Engineer: The target is the Transcription regulator PadR N-terminal domain-containing protein from Bacillota, possibly just one domain of it: MIGGSTNLLVLTLLQEQDRYGYEMIKELESRSDRTFLFKEGTLYPVLHKLENNGLVTSYMAKGETGKERKYYKITGKGQKQLAEEKQTWETFSVSVNKVIGGNAHAFS

The starting design is a 70-residue minibinder: MSARLRRMFDILFPILMGLNLLYMFYFMLRDRAERAGDRRAARRYQRILDRIDRDIDRASRRYFEVMAMQ

Predicted complex (target, then binder):
């Protein structure tokens, strides 16, 4: 589950656009209001595993500062995996909410 | 890749994920302590965060060292 959730987060960012590692760390921190804090030492092994499994590829390109950076790109296999994991998450989330009171009226 | 190297990757990866999860947990605890004005607890949590960060760095280096052995 934890590994699958990390894949979901990273692949979601890469579905939007190609990104380099540090950019992804900052984006996850920002979007989650600091709930998802990935250290560089953890994110790069995740990216390596995704690439090794064929879910992403990488290439070198110049970033905004003109420095060479390693960009990651989601593959077709990665997009398929992402769609499957999104569906799984949606089903799980709905089920959790049914138990804890996910009635929209209850929150209004 | 040899079965031995593959087994080492299978061990190191969950260790890294677990360490990062602990980092997130103690980060939240430190933030709560800071908001509550409990500076002693916040400093204690910061020391734990610093140790976890070092452990992540070591495990990550080991992961890529194993990869380089092929």
């Amino acid at each position: 589950m934890i590994g699958g959730s990390t894949n979901l987060l990273v692949l979601t960012l890469l579905q939007e656009q190609d990104r380099y590692g540090y950019e992804m760390i900052k984006e996850l921190e920002s979007r989650s209001d600091r709930t998802f804090l990935f250290k560089e030492g953890t994110l790069y092994p995740v990216l390596h595993k995704l690439e090794n499994n064929g879910l992403v590829t990488s290439y070198m390109a110049k970033g905004e500062t003109g420095k060479e950076r390693k960009y990651y790109k989601i593959t077709g296999k990665g997009q398929k995996q992402l769609a499957e994991e999104k569906q799984t998450w949606e089903t799980f989330s709905v089920s959790v909410n049914k138990v804890i009171g996910g009635n929209a009226h209850a929150f209004s | 890749m040899s079965a031995r190297l593959r087994r080492m990757f299978d061990i190191l990866f969950p260790i890294l994920m677990g360490l990062n999860l602990l980092y997130m947990f103690y980060f939240m605890l430190r933030d709560r302590a800071e908001r509550a004005g409990d500076r002693r607890a916040a400093r204690r949590y910061q020391r734990i965060l610093d140790r976890i960060d070092r452990d992540i760095d070591r495990a990550s280096r080991r992961y890529f060292e194993v990869m380089a052995m092929q």

How does it sit?

Analyst: All structures and outcomes here are computed predictions, and none is an assay measurement. Two binder helices meet the target. On helix 1, F13, L16 and M17 cover the target's helical T42, P45, V46 and K49, while Y23, M24 and F27 lie along its loop from R34 to K39. Between them, N20 hydrogen-bonds to the loop backbone and target T42. On helix 2, D53 pairs with target K39, I56 and S60 meet target G41, and Y63, F64 and M67 gather around target H48.

Engineer: What does F27H do?

Analyst: The modelled interface improves. On helix 1, phenylalanine rests against target R34 and L37. Histidine keeps the L37 contact and hydrogen-bonds to R34, so a polar ring may better suit this partly charged loop. This design becomes the parent sequence, on which changes are made and judged.

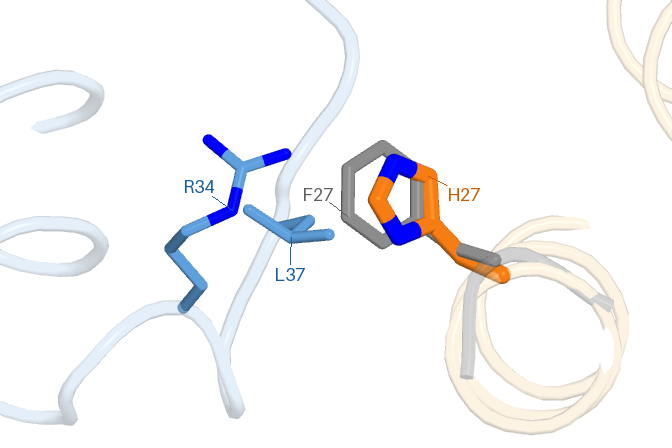
F27H beside target R34 and L37, with the old side chain gray, the new one orange and target residues blue. In every panel, a dashed line is a polar contact in that particular model; some don't hold up in repeat predictions, and the text doesn't count them.

Engineer: And I56N?

Analyst: Computed binding goes down, so I56 stays. Isoleucine touches target K39 and G41. Asparagine keeps K39 and bonds to target T42, but leaves G41, and binder S60 loses its bond to that glycine. The new hydrogen bond apparently cannot replace the nonpolar fit.

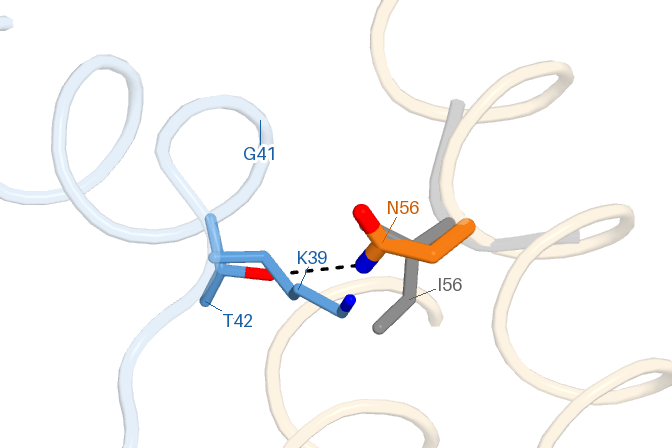
I56N with target K39, G41 and T42.

Engineer: What about Y23F?

Analyst: It is predicted to be harmless, with no real gain, and the parent sequence keeps tyrosine. Either ring lies against target K39, suggesting that the hydroxyl contributes little.

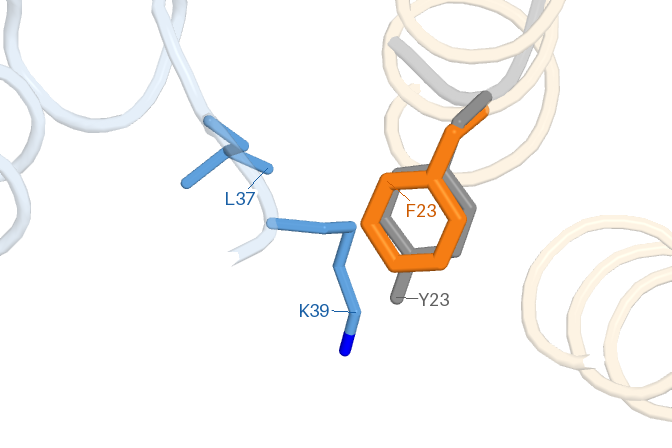
Y23F near target L37 and K39.

Engineer: How do Y63I and M67W fare together?

Analyst: They are computed to be highly unfavorable and are dropped. Binder Y63 normally touches target P45 and hydrogen-bonds to H48, which binder M67 also contacts. This design cannot be placed reliably, so its contacts are unknown. Losing the tyrosine or adding a bulky tryptophan could be responsible.

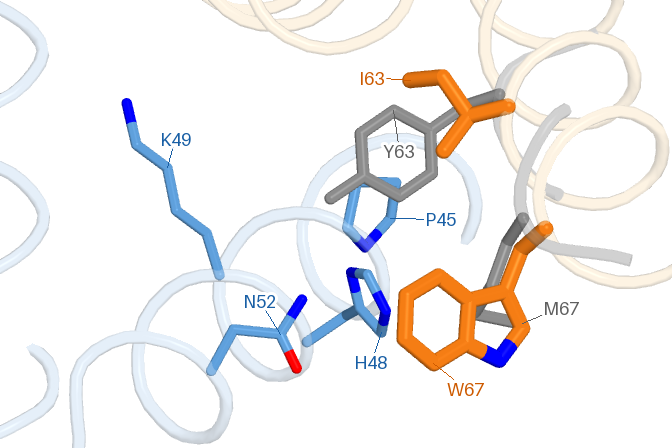
Y63I and M67W laid onto the earlier design's pose, with target P45, H48, K49 and N52.

Engineer: What happens with P14N?

Analyst: Computed binding goes up, and N14 joins the parent sequence. Neither residue makes lasting contact with the target, but binder D10 gains a salt bridge to target K49. Proline lacks the backbone hydrogen that helices use for bonding, so replacing it plausibly steadies helix 1.

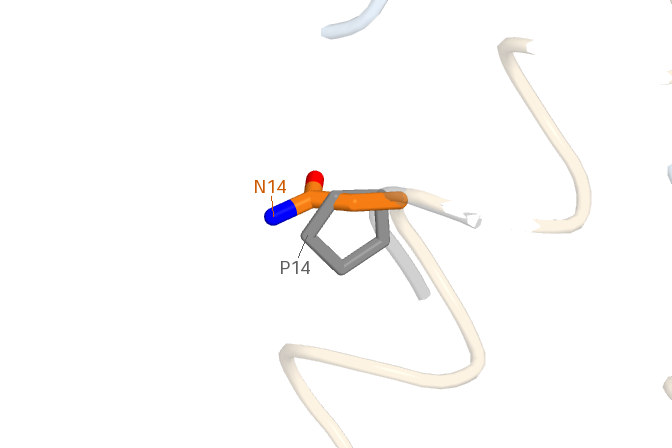
P14N, with no target residue near enough to be drawn.

Engineer: And M24F with H27R?

Analyst: The modelled interface deteriorates sharply, and neither is kept. In the parent sequence, M24 nestles against target F36 and L37, and H27 now touches only L37. No dependable arrangement emerges for the new design. The larger side chains may crowd the loop, but their effects cannot be separated.

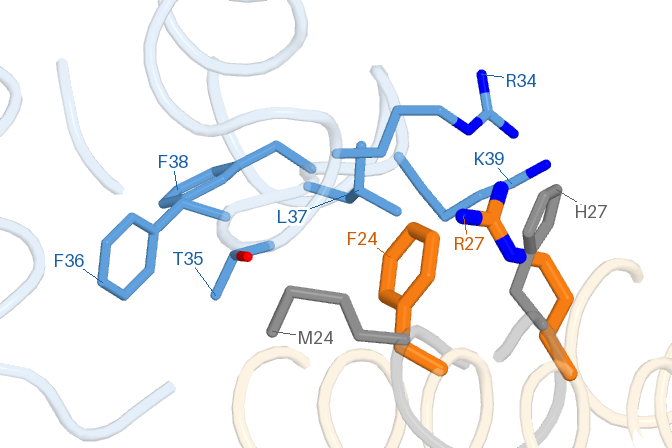
M24F and H27R along target residues R34 to K39.

Engineer: How about H27I with Y63V?

Analyst: That pair is predicted to be very harmful and is set aside. Isoleucine retains histidine's contact with target L37, whereas valine keeps target P45 but loses H48. Binder N20 also loses its bond to the backbone of target K39. The missing tyrosine is a reasonable suspect, though this design does not isolate it.

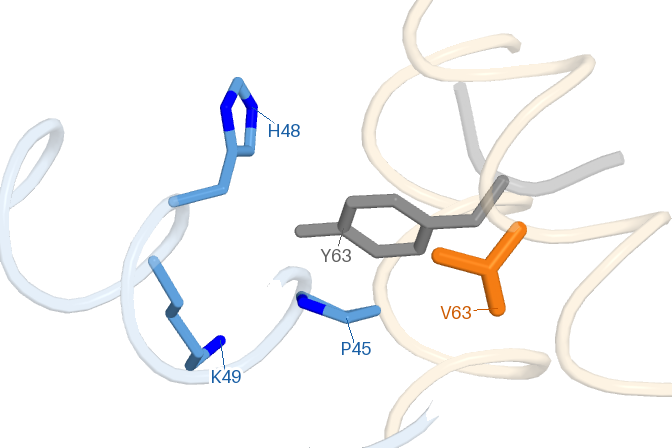
Y63V with target P45, H48 and K49.

Engineer: What about H27R with F64R?

Analyst: Computed binding falls steeply, so the parent sequence stands. R27 still touches target L37 and adds a salt bridge to E29 and a bond to the R34 backbone, but sits near R34's positive charge. On helix 2, R64 gives up phenylalanine's contacts with target Y44 and P45 and finds no steady partner. Repulsion, lost packing or both may outweigh the gains.

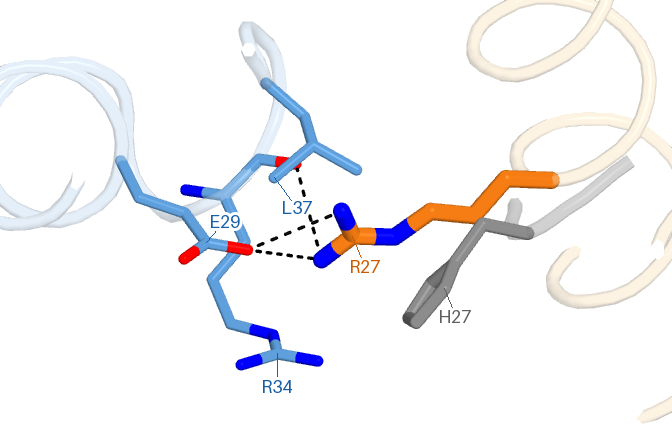
H27R among target E29, R34 and L37.

Engineer: What does L16T do?

Analyst: It is predicted to impair binding and is not adopted. Leucine covers target T42 and P45, while threonine only grazes G41 and T42. The shorter, more polar side chain probably underfills this space, despite some added contacts elsewhere.

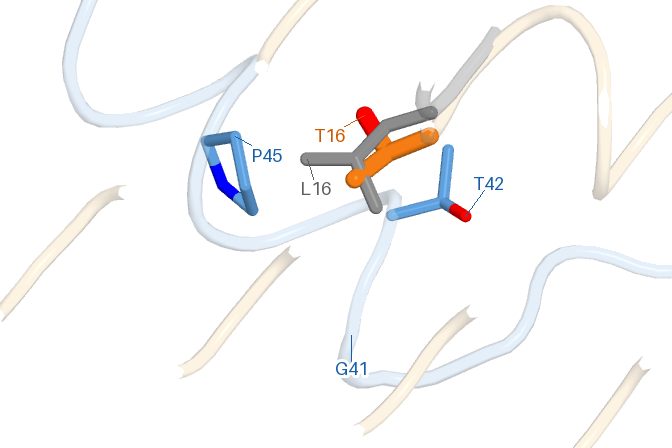
L16T facing target G41, T42 and P45.

Engineer: And Y63N alone?

Analyst: It is computed to be strongly unfavorable, so tyrosine remains. Asparagine touches target P45 but loses both the packing and the hydrogen bond with H48. Binder I56 and S60 also lose interactions with target G41. This single change suggests that the long aromatic side chain helps seat helix 2, consistent with the isoleucine and valine designs.

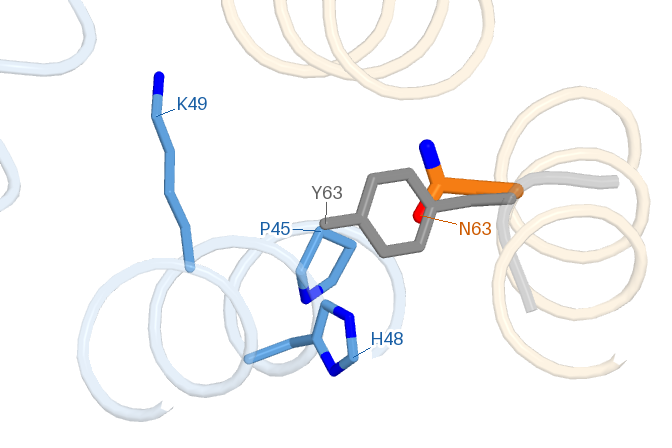
Y63N beside target P45, H48 and K49.

Engineer: How does S60T fare?

Analyst: The modelled interface deteriorates greatly, and serine is retained. Both residues touch target G41, but only serine hydrogen-bonds to its backbone. Glycine lets a helix approach closely, and threonine's extra methyl may keep the hydroxyl from lining up.

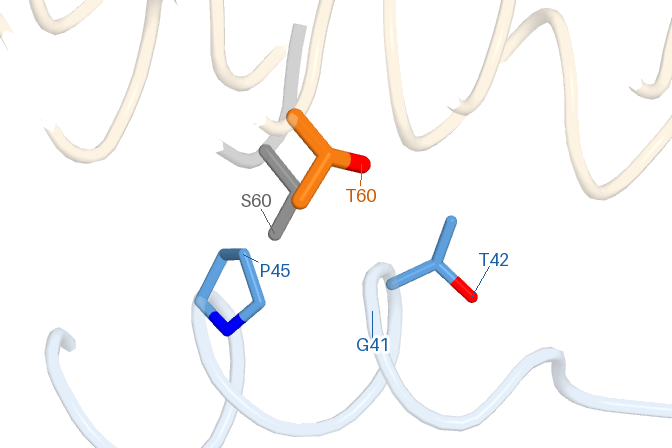
S60T with target G41, T42 and P45.

Engineer: What about M17I with N20P?

Analyst: They are predicted to impair binding severely, and both are discarded. Binder M17 contacts target I2, T42 and V46, while N20 bonds to target T42 and the backbone of L37 and K39. The changed binder has no trustworthy placement. Proline cannot supply those bonds and may bend helix 1, though isoleucine could contribute too.

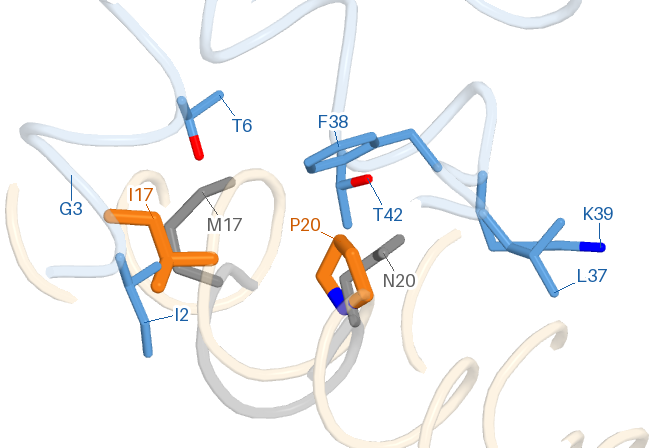
M17I and N20P laid onto the earlier design's pose, with target residues including I2, L37, K39 and T42.

Engineer: And S60E?

Analyst: Computed binding drops a long way, so S60 stays. Serine fits against target G41, but with glutamate the binder's position is too uncertain to read contacts. As with threonine, a lack of room is a plausible cause.

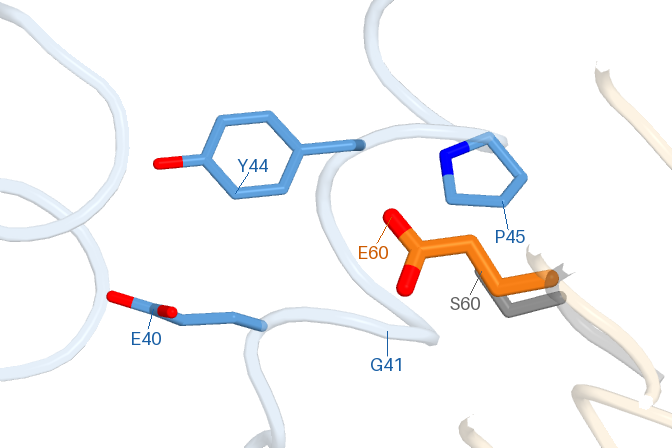
S60E near target E40, G41, Y44 and P45.

Engineer: What happens with Y23E?

Analyst: It is predicted to be very harmful and is left out. Glutamate keeps the contact with target K39 and even forms a salt bridge there, but binder N20 loses its bonds to target K39 and T42, and D10 separates from target K49. Since phenylalanine is tolerated, a ring here may support the neighboring hydrogen bonds.

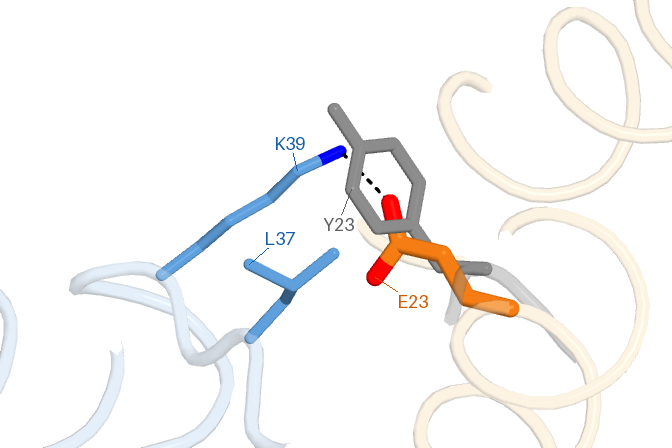
Y23E beside target L37 and K39.

Engineer: How about F64R with M67E?

Analyst: The modelled interface improves greatly, and both enter the parent sequence. R64 keeps phenylalanine's contact with target Y44 but not P45. Position 67 switches from target H48 to Y44, which glutamate both touches and hydrogen-bonds, and binder Y63 reaches Y44 too. This cluster seems to outweigh several losses, including binder D10's bridge to target K49. Neither change earns the credit alone, and F64R also appears in the much poorer design with H27R, so context probably matters.

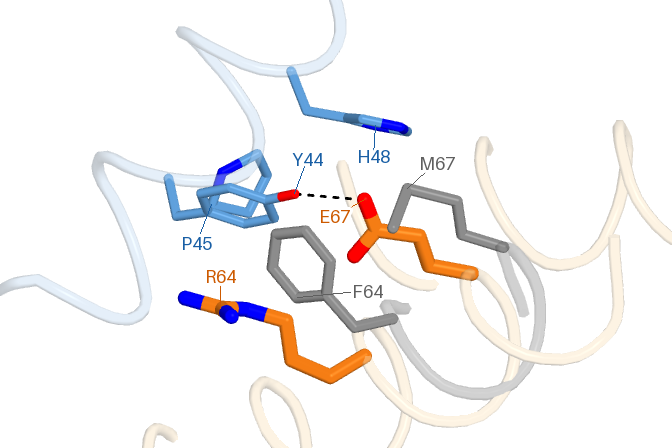
F64R and M67E with target Y44, P45 and H48.

Engineer: What does R64V do?

Analyst: It is computed to be unfavorable, so arginine stays. Valine only brushes target Y44, where arginine lies against it. Binder E67 gains contact with target H48 and N20 regains a backbone bond, yet these apparently do not compensate for the shorter reach.

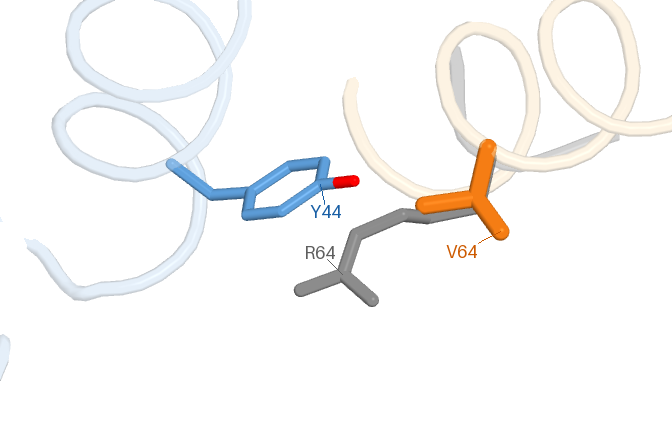
R64V next to target Y44.

Engineer: Which design is best overall?

Analyst: The one carrying P14N, F27H, F64R and M67E: MSARLRRMFDILFNILMGLNLLYMFYHMLRDRAERAGDRRAARRYQRILDRIDRDIDRASRRYREVEAMQ

Its predicted binding is far better than the starting design's, and its interface is modelled with confidence.

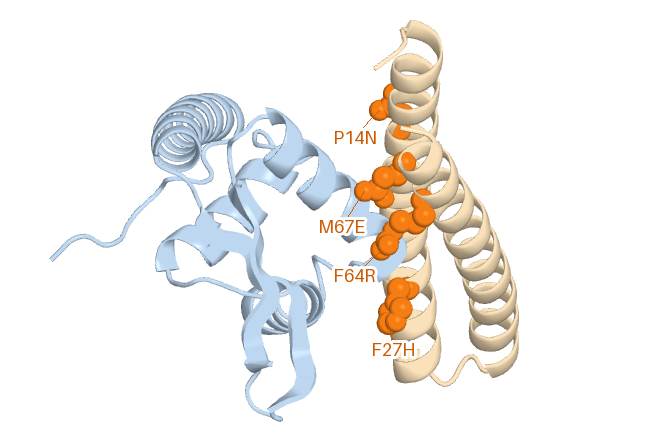
The whole final complex, with the target pale blue, the binder pale orange and side chains that differ from the start as orange spheres.

Engineer: What does this target want from a binder?

Analyst: On helix 1, the predictions favor leucine at 16 against target T42, an aromatic ring at 23 against K39, histidine at 27 near R34, and asparagine over proline at 14. Binder F13, M17 and M24 supply nonpolar contact, N20 supplies hydrogen bonds, and D31 and D53 pair with target R34 and K39, though none of these is changed alone.

On helix 2, they favor nonpolar isoleucine at 56, a small serine at 60 against target G41, tyrosine at 63 reaching H48, and R64 together with E67 around Y44. They disfavor enlarging position 60, shortening 16, 63 or the arginine at 64, and giving up the ring at 23 or the isoleucine at 56 for a new polar bond.